# Side-chain swaps in a minibinder facing a β-sheet

A methionine lies on the face of a β-sheet, with a leucine, a valine and a second methionine nearby and polar side chains around them. This surface belongs to the target, a DUF3168 domain-containing protein from Bacillota, and a 77-residue helical minibinder is designed against it. All structures and binding effects here are computed, and none has been tested by experiment.

Target sequence: MLDVKTWLETTGLDVGYVSFESPPPLPYIVYMEDVDCFGSDFSNDLVDRSFSVELYSRKPGSNAENLIEALLDEKAFNYTKNTMWLSSERCHMTVYNFTFTERK

Starting binder: MEELERIKERAARIVAAIRERYERSGSAEIRFLLHQVKSDFRFIAYLYLFALRGSVPLDEAIQEARRYLERIERLAR

In silico complex, binder last:
Amino acid sequence: MLDVKTWLETTGLDVGYVSFESPPPLPYIVYMEDVDCFGSDFSNDLVDRSFSVELYSRKPGSNAENLIEALLDEKAFNYTKNTMWLSSERCHMTVYNFTFTERK
Amino acid sequence: MEELERIKERAARIVAAIRERYERSGSAEIRFLLHQVKSDFRFIAYLYLFALRGSVPLDEAIQEARRYLERIERLAR
Repeated sequence: MLDVKTWLETTGLDVGYVSFESPPPLPYIVYMEDVDCFGSDFSNDLVDRSFSVELYSRKPGSNAENLIEALLDEKAFNYTKNTMWLSSERCHMTVYNFTFTERK
Repeated sequence: MEELERIKERAARIVAAIRERYERSGSAEIRFLLHQVKSDFRFIAYLYLFALRGSVPLDEAIQEARRYLERIERLAR
């Protein structure tokens, strides 16, 4: 099965599962797997894996977005991309949501 | 915050309804639809959380959440 943390780390950015105790300098990645997976194939062979990948960055349209999107595109994952401005933190959060099927 | 919570709850109900449709049919089309609406719902949940924490102005979070709910409703038709 794909080791998503290691795969995201190939961008060269710091990657935290769910959170960091102390956030690194921007940009950085936080990801989580959606354990509320439904629509998974209940066969012994296949599972659906769903992820939210959060990029925290000072600017939208950053090089960090290109790096993440290159990884997603290489896997041909269908993803959604949404960005919000966190005014109190003065940074952008861009979230990529995607699901893929893997053999166990 | 009451309005944003109502938007989030409405989106969650639509996601749940689509999940039930997928569970009955196993349709790949409905599975794809479910992932699309689930993604939009998660963004509404982010807006709710960040507005609650004061990270995003409440009025802006409501306006964005309404746009995402409308998209969910359109997809669910």

Every swap is in the binder. Each variant is built from, and compared with, the working design, meaning the best one so far.

## 1. S39N

Does S39N help, hurt or do nothing? It is predicted to help, and it is kept. On helix 2, serine hydrogen-bonds to target T80, while the longer asparagine rests against target N97. Binder K38 also gains a hydrogen bond to target S50. An amide may simply fit this polar stretch better.

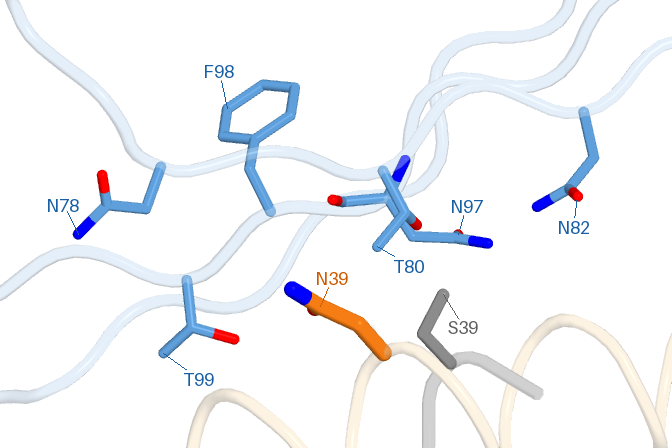
S39N near target T80 and N97, with the old side chain gray, the new one orange and target residues blue. The close-ups each come from a single predicted structure, whose polar contacts are dashed; the discussion ignores those that don't recur across predictions.

## 2. E23L+R42Q

Does E23L+R42Q make the association less stable? Yes, it is predicted to, and the model cannot place the binder reliably. E23 has no steady contact, but R42 forms a salt bridge with target D34 and hydrogen bonds to target S50 and T99. Losing the arginine is a plausible cause, though the swaps come together.

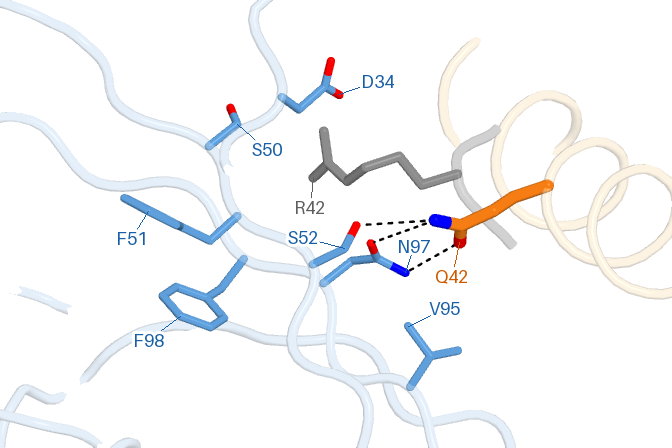
R42Q with target D34, S50 and N97.

## 3. R19K+S55R

What happens to binding with R19K+S55R? It is predicted to rise, and both swaps stay. Lysine on helix 1 leans on target F38 just as arginine does. In the loop, R55 trades serine's hydrogen bonds to target S87, S88 and E89 for a salt bridge with E89. That charge pairing may explain the gain, but it is not isolated.

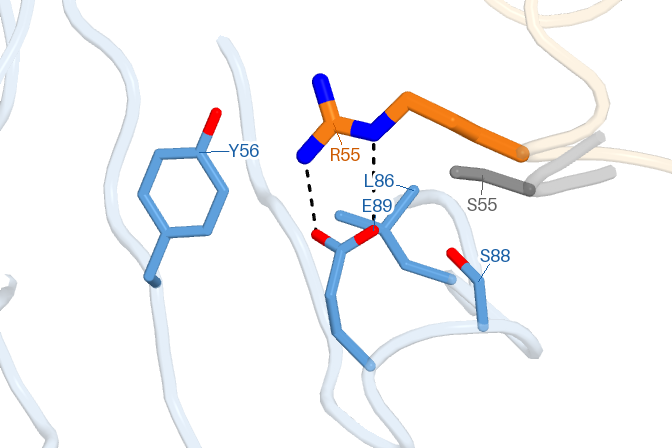
S55R beside target L86, S88 and E89.

## 4. K38R+F43H

Would K38R+F43H make the binder better? Probably not; predicted binding is far worse, with no trustworthy placement. Binder K38 lies against target F38, and binder F43 covers target N82, M84 and V95. Histidine is smaller and more polar, so it may suit that largely greasy patch poorly, though K38R could contribute.

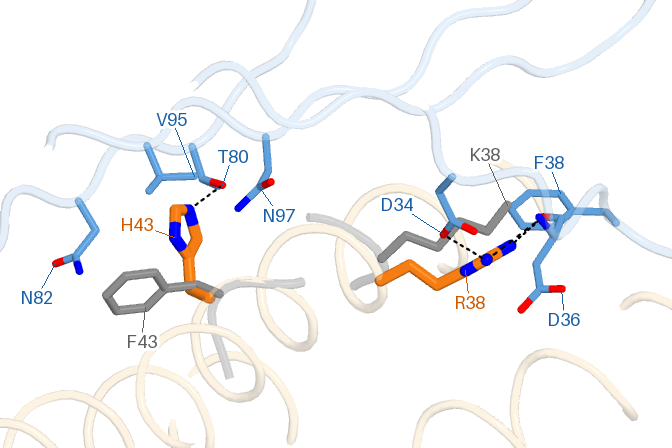
K38R+F43H among target F38, N82 and V95.

## 5. R42N

Is R42N harmful or helpful to the complex? Harmful, by prediction. The short, neutral asparagine still reaches target S50 and N97, but loses the salt bridge to target D34 and a hydrogen bond to target S52. Binder R31 also loses its salt bridge to target D48. This working design seems to benefit from arginine's reach and charge.

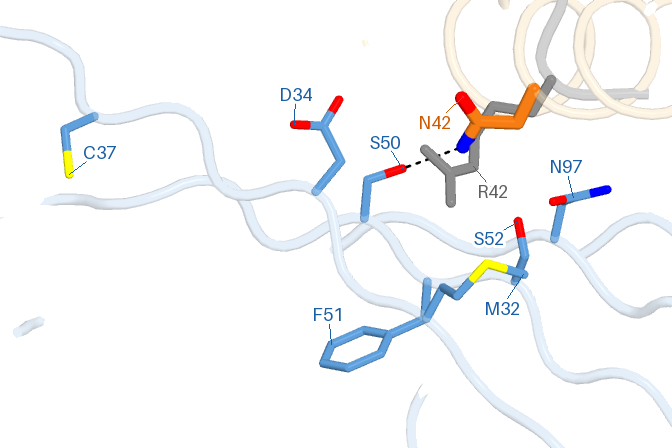
R42N with target D34, S50, S52 and N97.

## 6. E70A

Is the E70A variant a stronger or weaker binder? Neither; it is predicted to bind about equally, and it is set aside. Neither side chain at this helix 3 position steadily contacts the target. Binder N39 slips off target F98 at no evident cost.

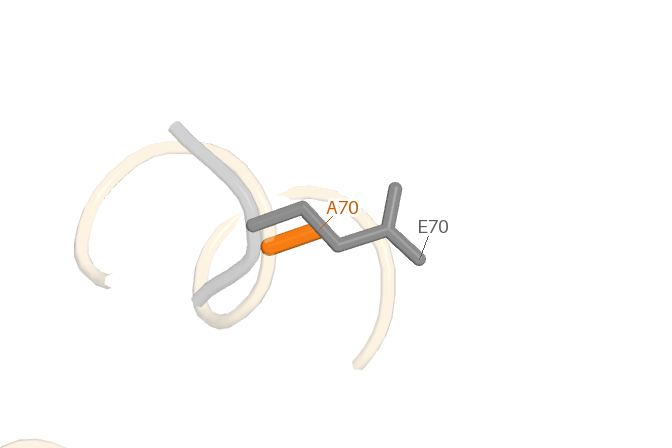
E70A, with no target residue close enough to draw.

## 7. V56I+P57D+Y68E

How does V56I+P57D+Y68E rate? It is predicted to help, and all three swaps carry forward. In the loop, valine touches target M84, while the larger isoleucine also reaches target L86. Position 57 makes no steady contact either way, and E68 only grazes target N82, to which tyrosine hydrogen-bonds.

Binder R42 also shifts its hydrogen bonding from target S52 to F98 and T99. Wider hydrophobic cover is a reasonable explanation, but no single swap can take the credit.

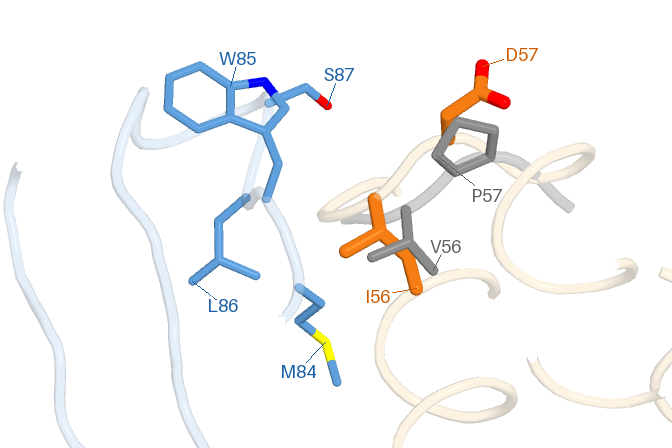
V56I+P57D beside target M84, L86 and S87.

## 8. N39L+R55I+D57A

Does N39L+R55I+D57A destabilize the association? Yes, severely in the model, which finds no dependable binding position. Leucine replaces the amide beside target N97 and F98, and isoleucine cannot form a salt bridge with target E89. D57 has no steady contact to lose. The first two swaps are the likelier causes, since both remove polar groups from the interface.

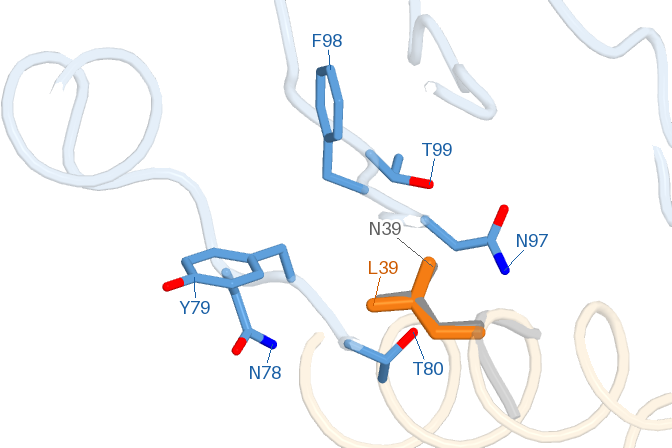
N39L near target T80, N97, F98 and T99.

## 9. F43T

What does F43T do to binding? Predicted binding falls sharply, and the binder's position becomes uncertain. This swap stands alone, so the loss traces to position 43. Threonine is presumably too small and polar to replace the ring across target N82, M84 and V95.

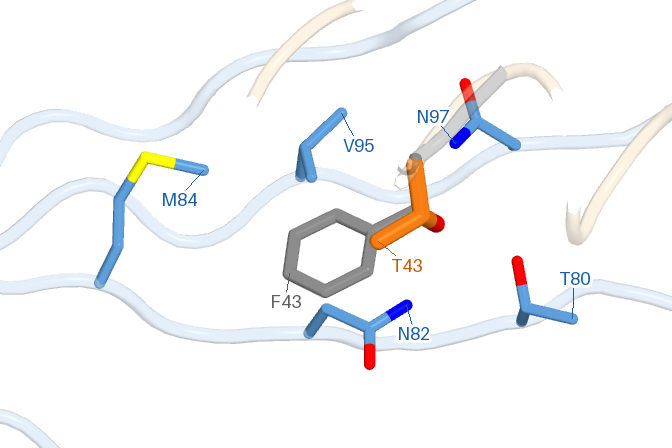
F43T overlaid on the earlier design's pose, with target N82, M84 and V95.

## 10. R42M+F43Q

Would R42M+F43Q improve the binder? Probably not; it looks far worse in the model, and no convincing complex emerges. Methionine lacks the charge to pair with target D34, and glutamine puts a polar amide where the ring meets target M84 and V95. Given F43T, losing the ring could be enough.

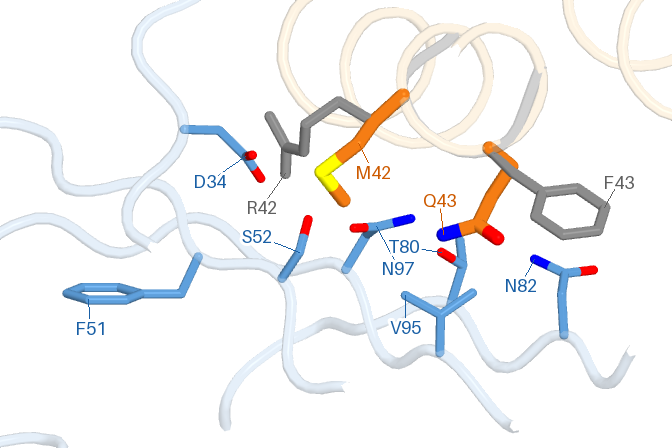
R42M+F43Q overlaid on the earlier design's pose, with target D34, N82 and V95.

## 11. R42S+F50V

Does R42S+F50V harm or help the complex? It is predicted to do great harm, leaving the docking unresolved. Serine gives up arginine's reach and charge. On helix 2, F50 spans target M84, L86 and M93, a hydrophobic cluster that valine is probably too short to cover. Their shares of the loss cannot be separated.

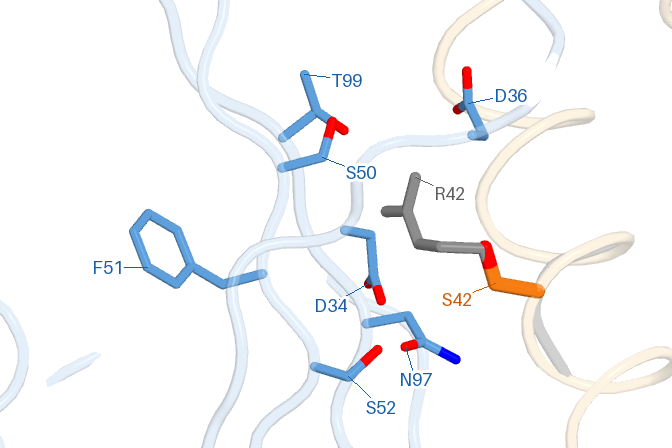
R42S overlaid on the earlier design's pose, with target D34, S50 and T99.

## 12. Y46I

Does Y46I give a stronger binder or a weaker one? A stronger one, by prediction, and it becomes the working design. On helix 2, tyrosine presses against target S52, E54, M93 and V95 and hydrogen-bonds to E54. Isoleucine only brushes these residues, while binder R55 gains a hydrogen bond to target Y56. The contacts do not clearly explain the gain, though a smaller side chain may let its neighbors settle.

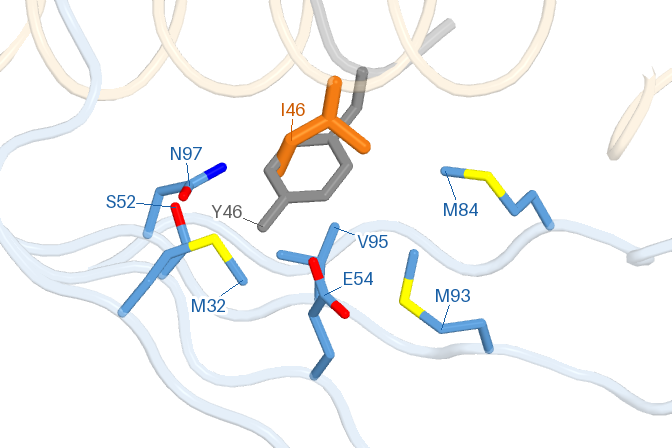
Y46I among target E54, M93 and V95.

## 13. A12K+R42N

Is A12K+R42N a help, a hindrance or neutral? It is predicted to help, and both swaps are kept. On helix 1, alanine skims target F38 and lysine makes no steady contact. R42 now only rests on target S50, while asparagine lightly touches target S50, S52 and N97. Binder I46 settles onto target V95, although binder R31 loses its bonds to target D48 and T101.

R42N alone is unfavorable in variant 5, but here arginine has no salt bridge to lose. That may make it replaceable, although A12K's share is unknown.

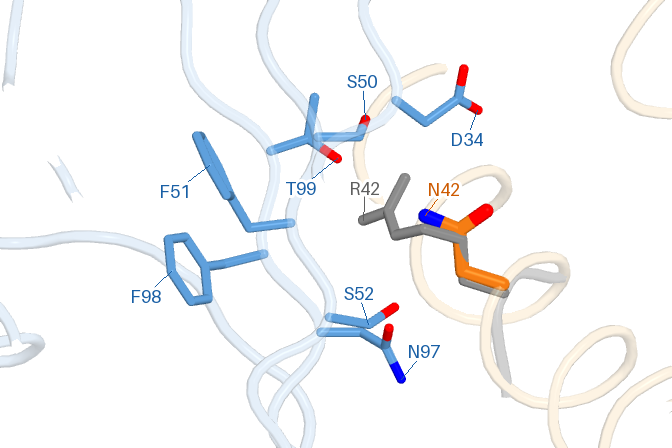
R42N with target S50, S52 and N97.

## 14. F41Y

Does F41Y loosen the association? No, predicted stability is about the same, and the swap is not kept. Phenylalanine on helix 2 has no steady contact, whereas tyrosine hydrogen-bonds to target D36 and touches target F38. These added contacts bring no clear benefit.

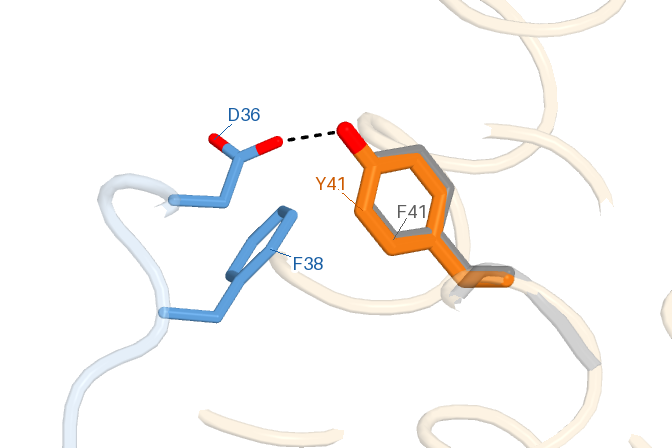
F41Y beside target D36 and F38.

## 15. R55W

What becomes of binding with R55W? It is predicted to go down. Tryptophan lies against target L86 and E89, but loses arginine's salt bridge to E89 and hydrogen bond to target Y56. This suggests that charge pairing is worth more here than nonpolar bulk.

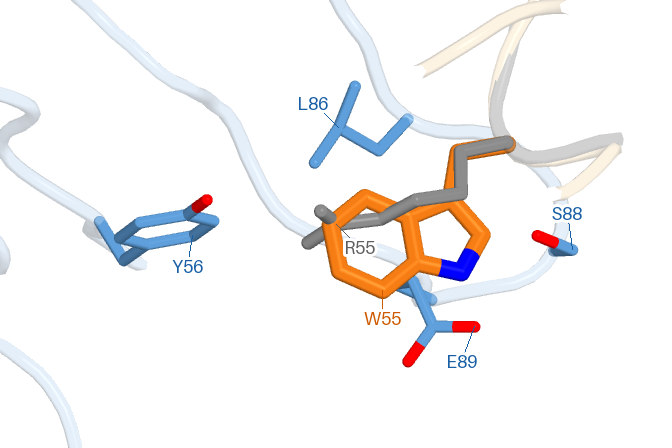
R55W with target Y56, L86 and E89.

## 16. E23L

Would E23L make a better binder? Probably not; predicted binding looks unchanged, and it is left out. Glutamate on helix 1 grazes target F42, while leucine meets target F38. This tolerance points toward R42Q as the problem in variant 2, though the surrounding design differs.

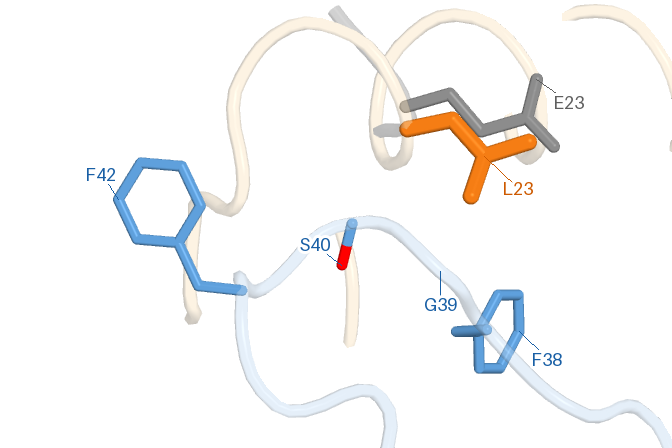
E23L near target F38 and F42.

## 17. I30V+F41Y+R77S

Is I30V+F41Y+R77S harmful or helpful? Neither; it is predicted to be roughly neutral, and it is not adopted. Positions 30 and 77 have no steady target contact before or after. Y41 this time touches target C37, again with no evident gain.

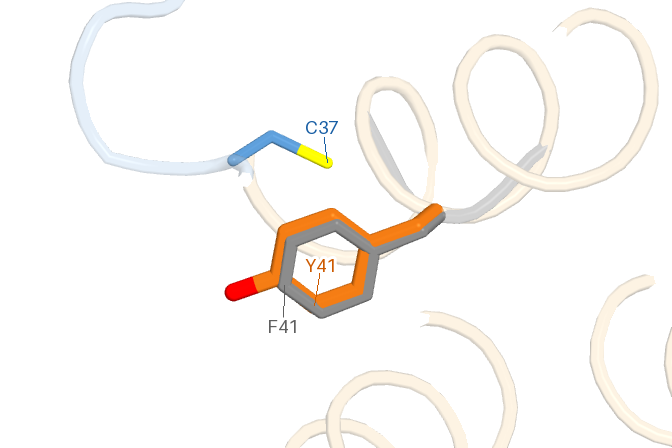
F41Y beside target C37.

## What the target asks of a binder

The best design is variant 13, which carries A12K+R19K+S39N+R42N+Y46I+S55R+V56I+P57D+Y68E. It has a confidently modeled interface and is predicted to bind far better than the start.

Final binder: MEELERIKERAKRIVAAIKERYERSGSAEIRFLLHQVKNDFNFIAILYLFALRGRIDLDEAIQEARRELERIERLAR

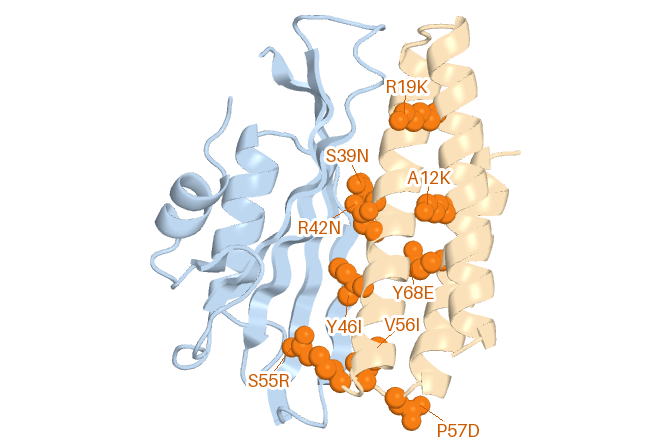
The final complex, with the target pale blue, the binder pale orange and side chains that differ from the start as orange spheres.

The predictions favor a hydrophobic center, with binder F43 over target N82, M84 and V95, F50 over target M84, L86 and M93, and I56 against target M84 and L86. The evidence for a large ring is firmest at binder position 43, since F50 is only changed alongside another swap. At position 46, isoleucine is preferred to tyrosine.

Around that center, they favor polar partners. Binder N39 meets target N97 and F98 and hydrogen-bonds to T99, and binder R55 pairs with target E89 and Y56. Binder H35 hydrogen-bonds to target D48 but is never varied, while binder K19 rests on target F38. Position 42 depends on context, with arginine favored while it bridges to target D34 and asparagine acceptable in the final design.

The models argue against small or polar replacements for F43, and against trading R55's charge for bulk. Extra contacts from binder positions 23 and 41 bring no predicted advantage.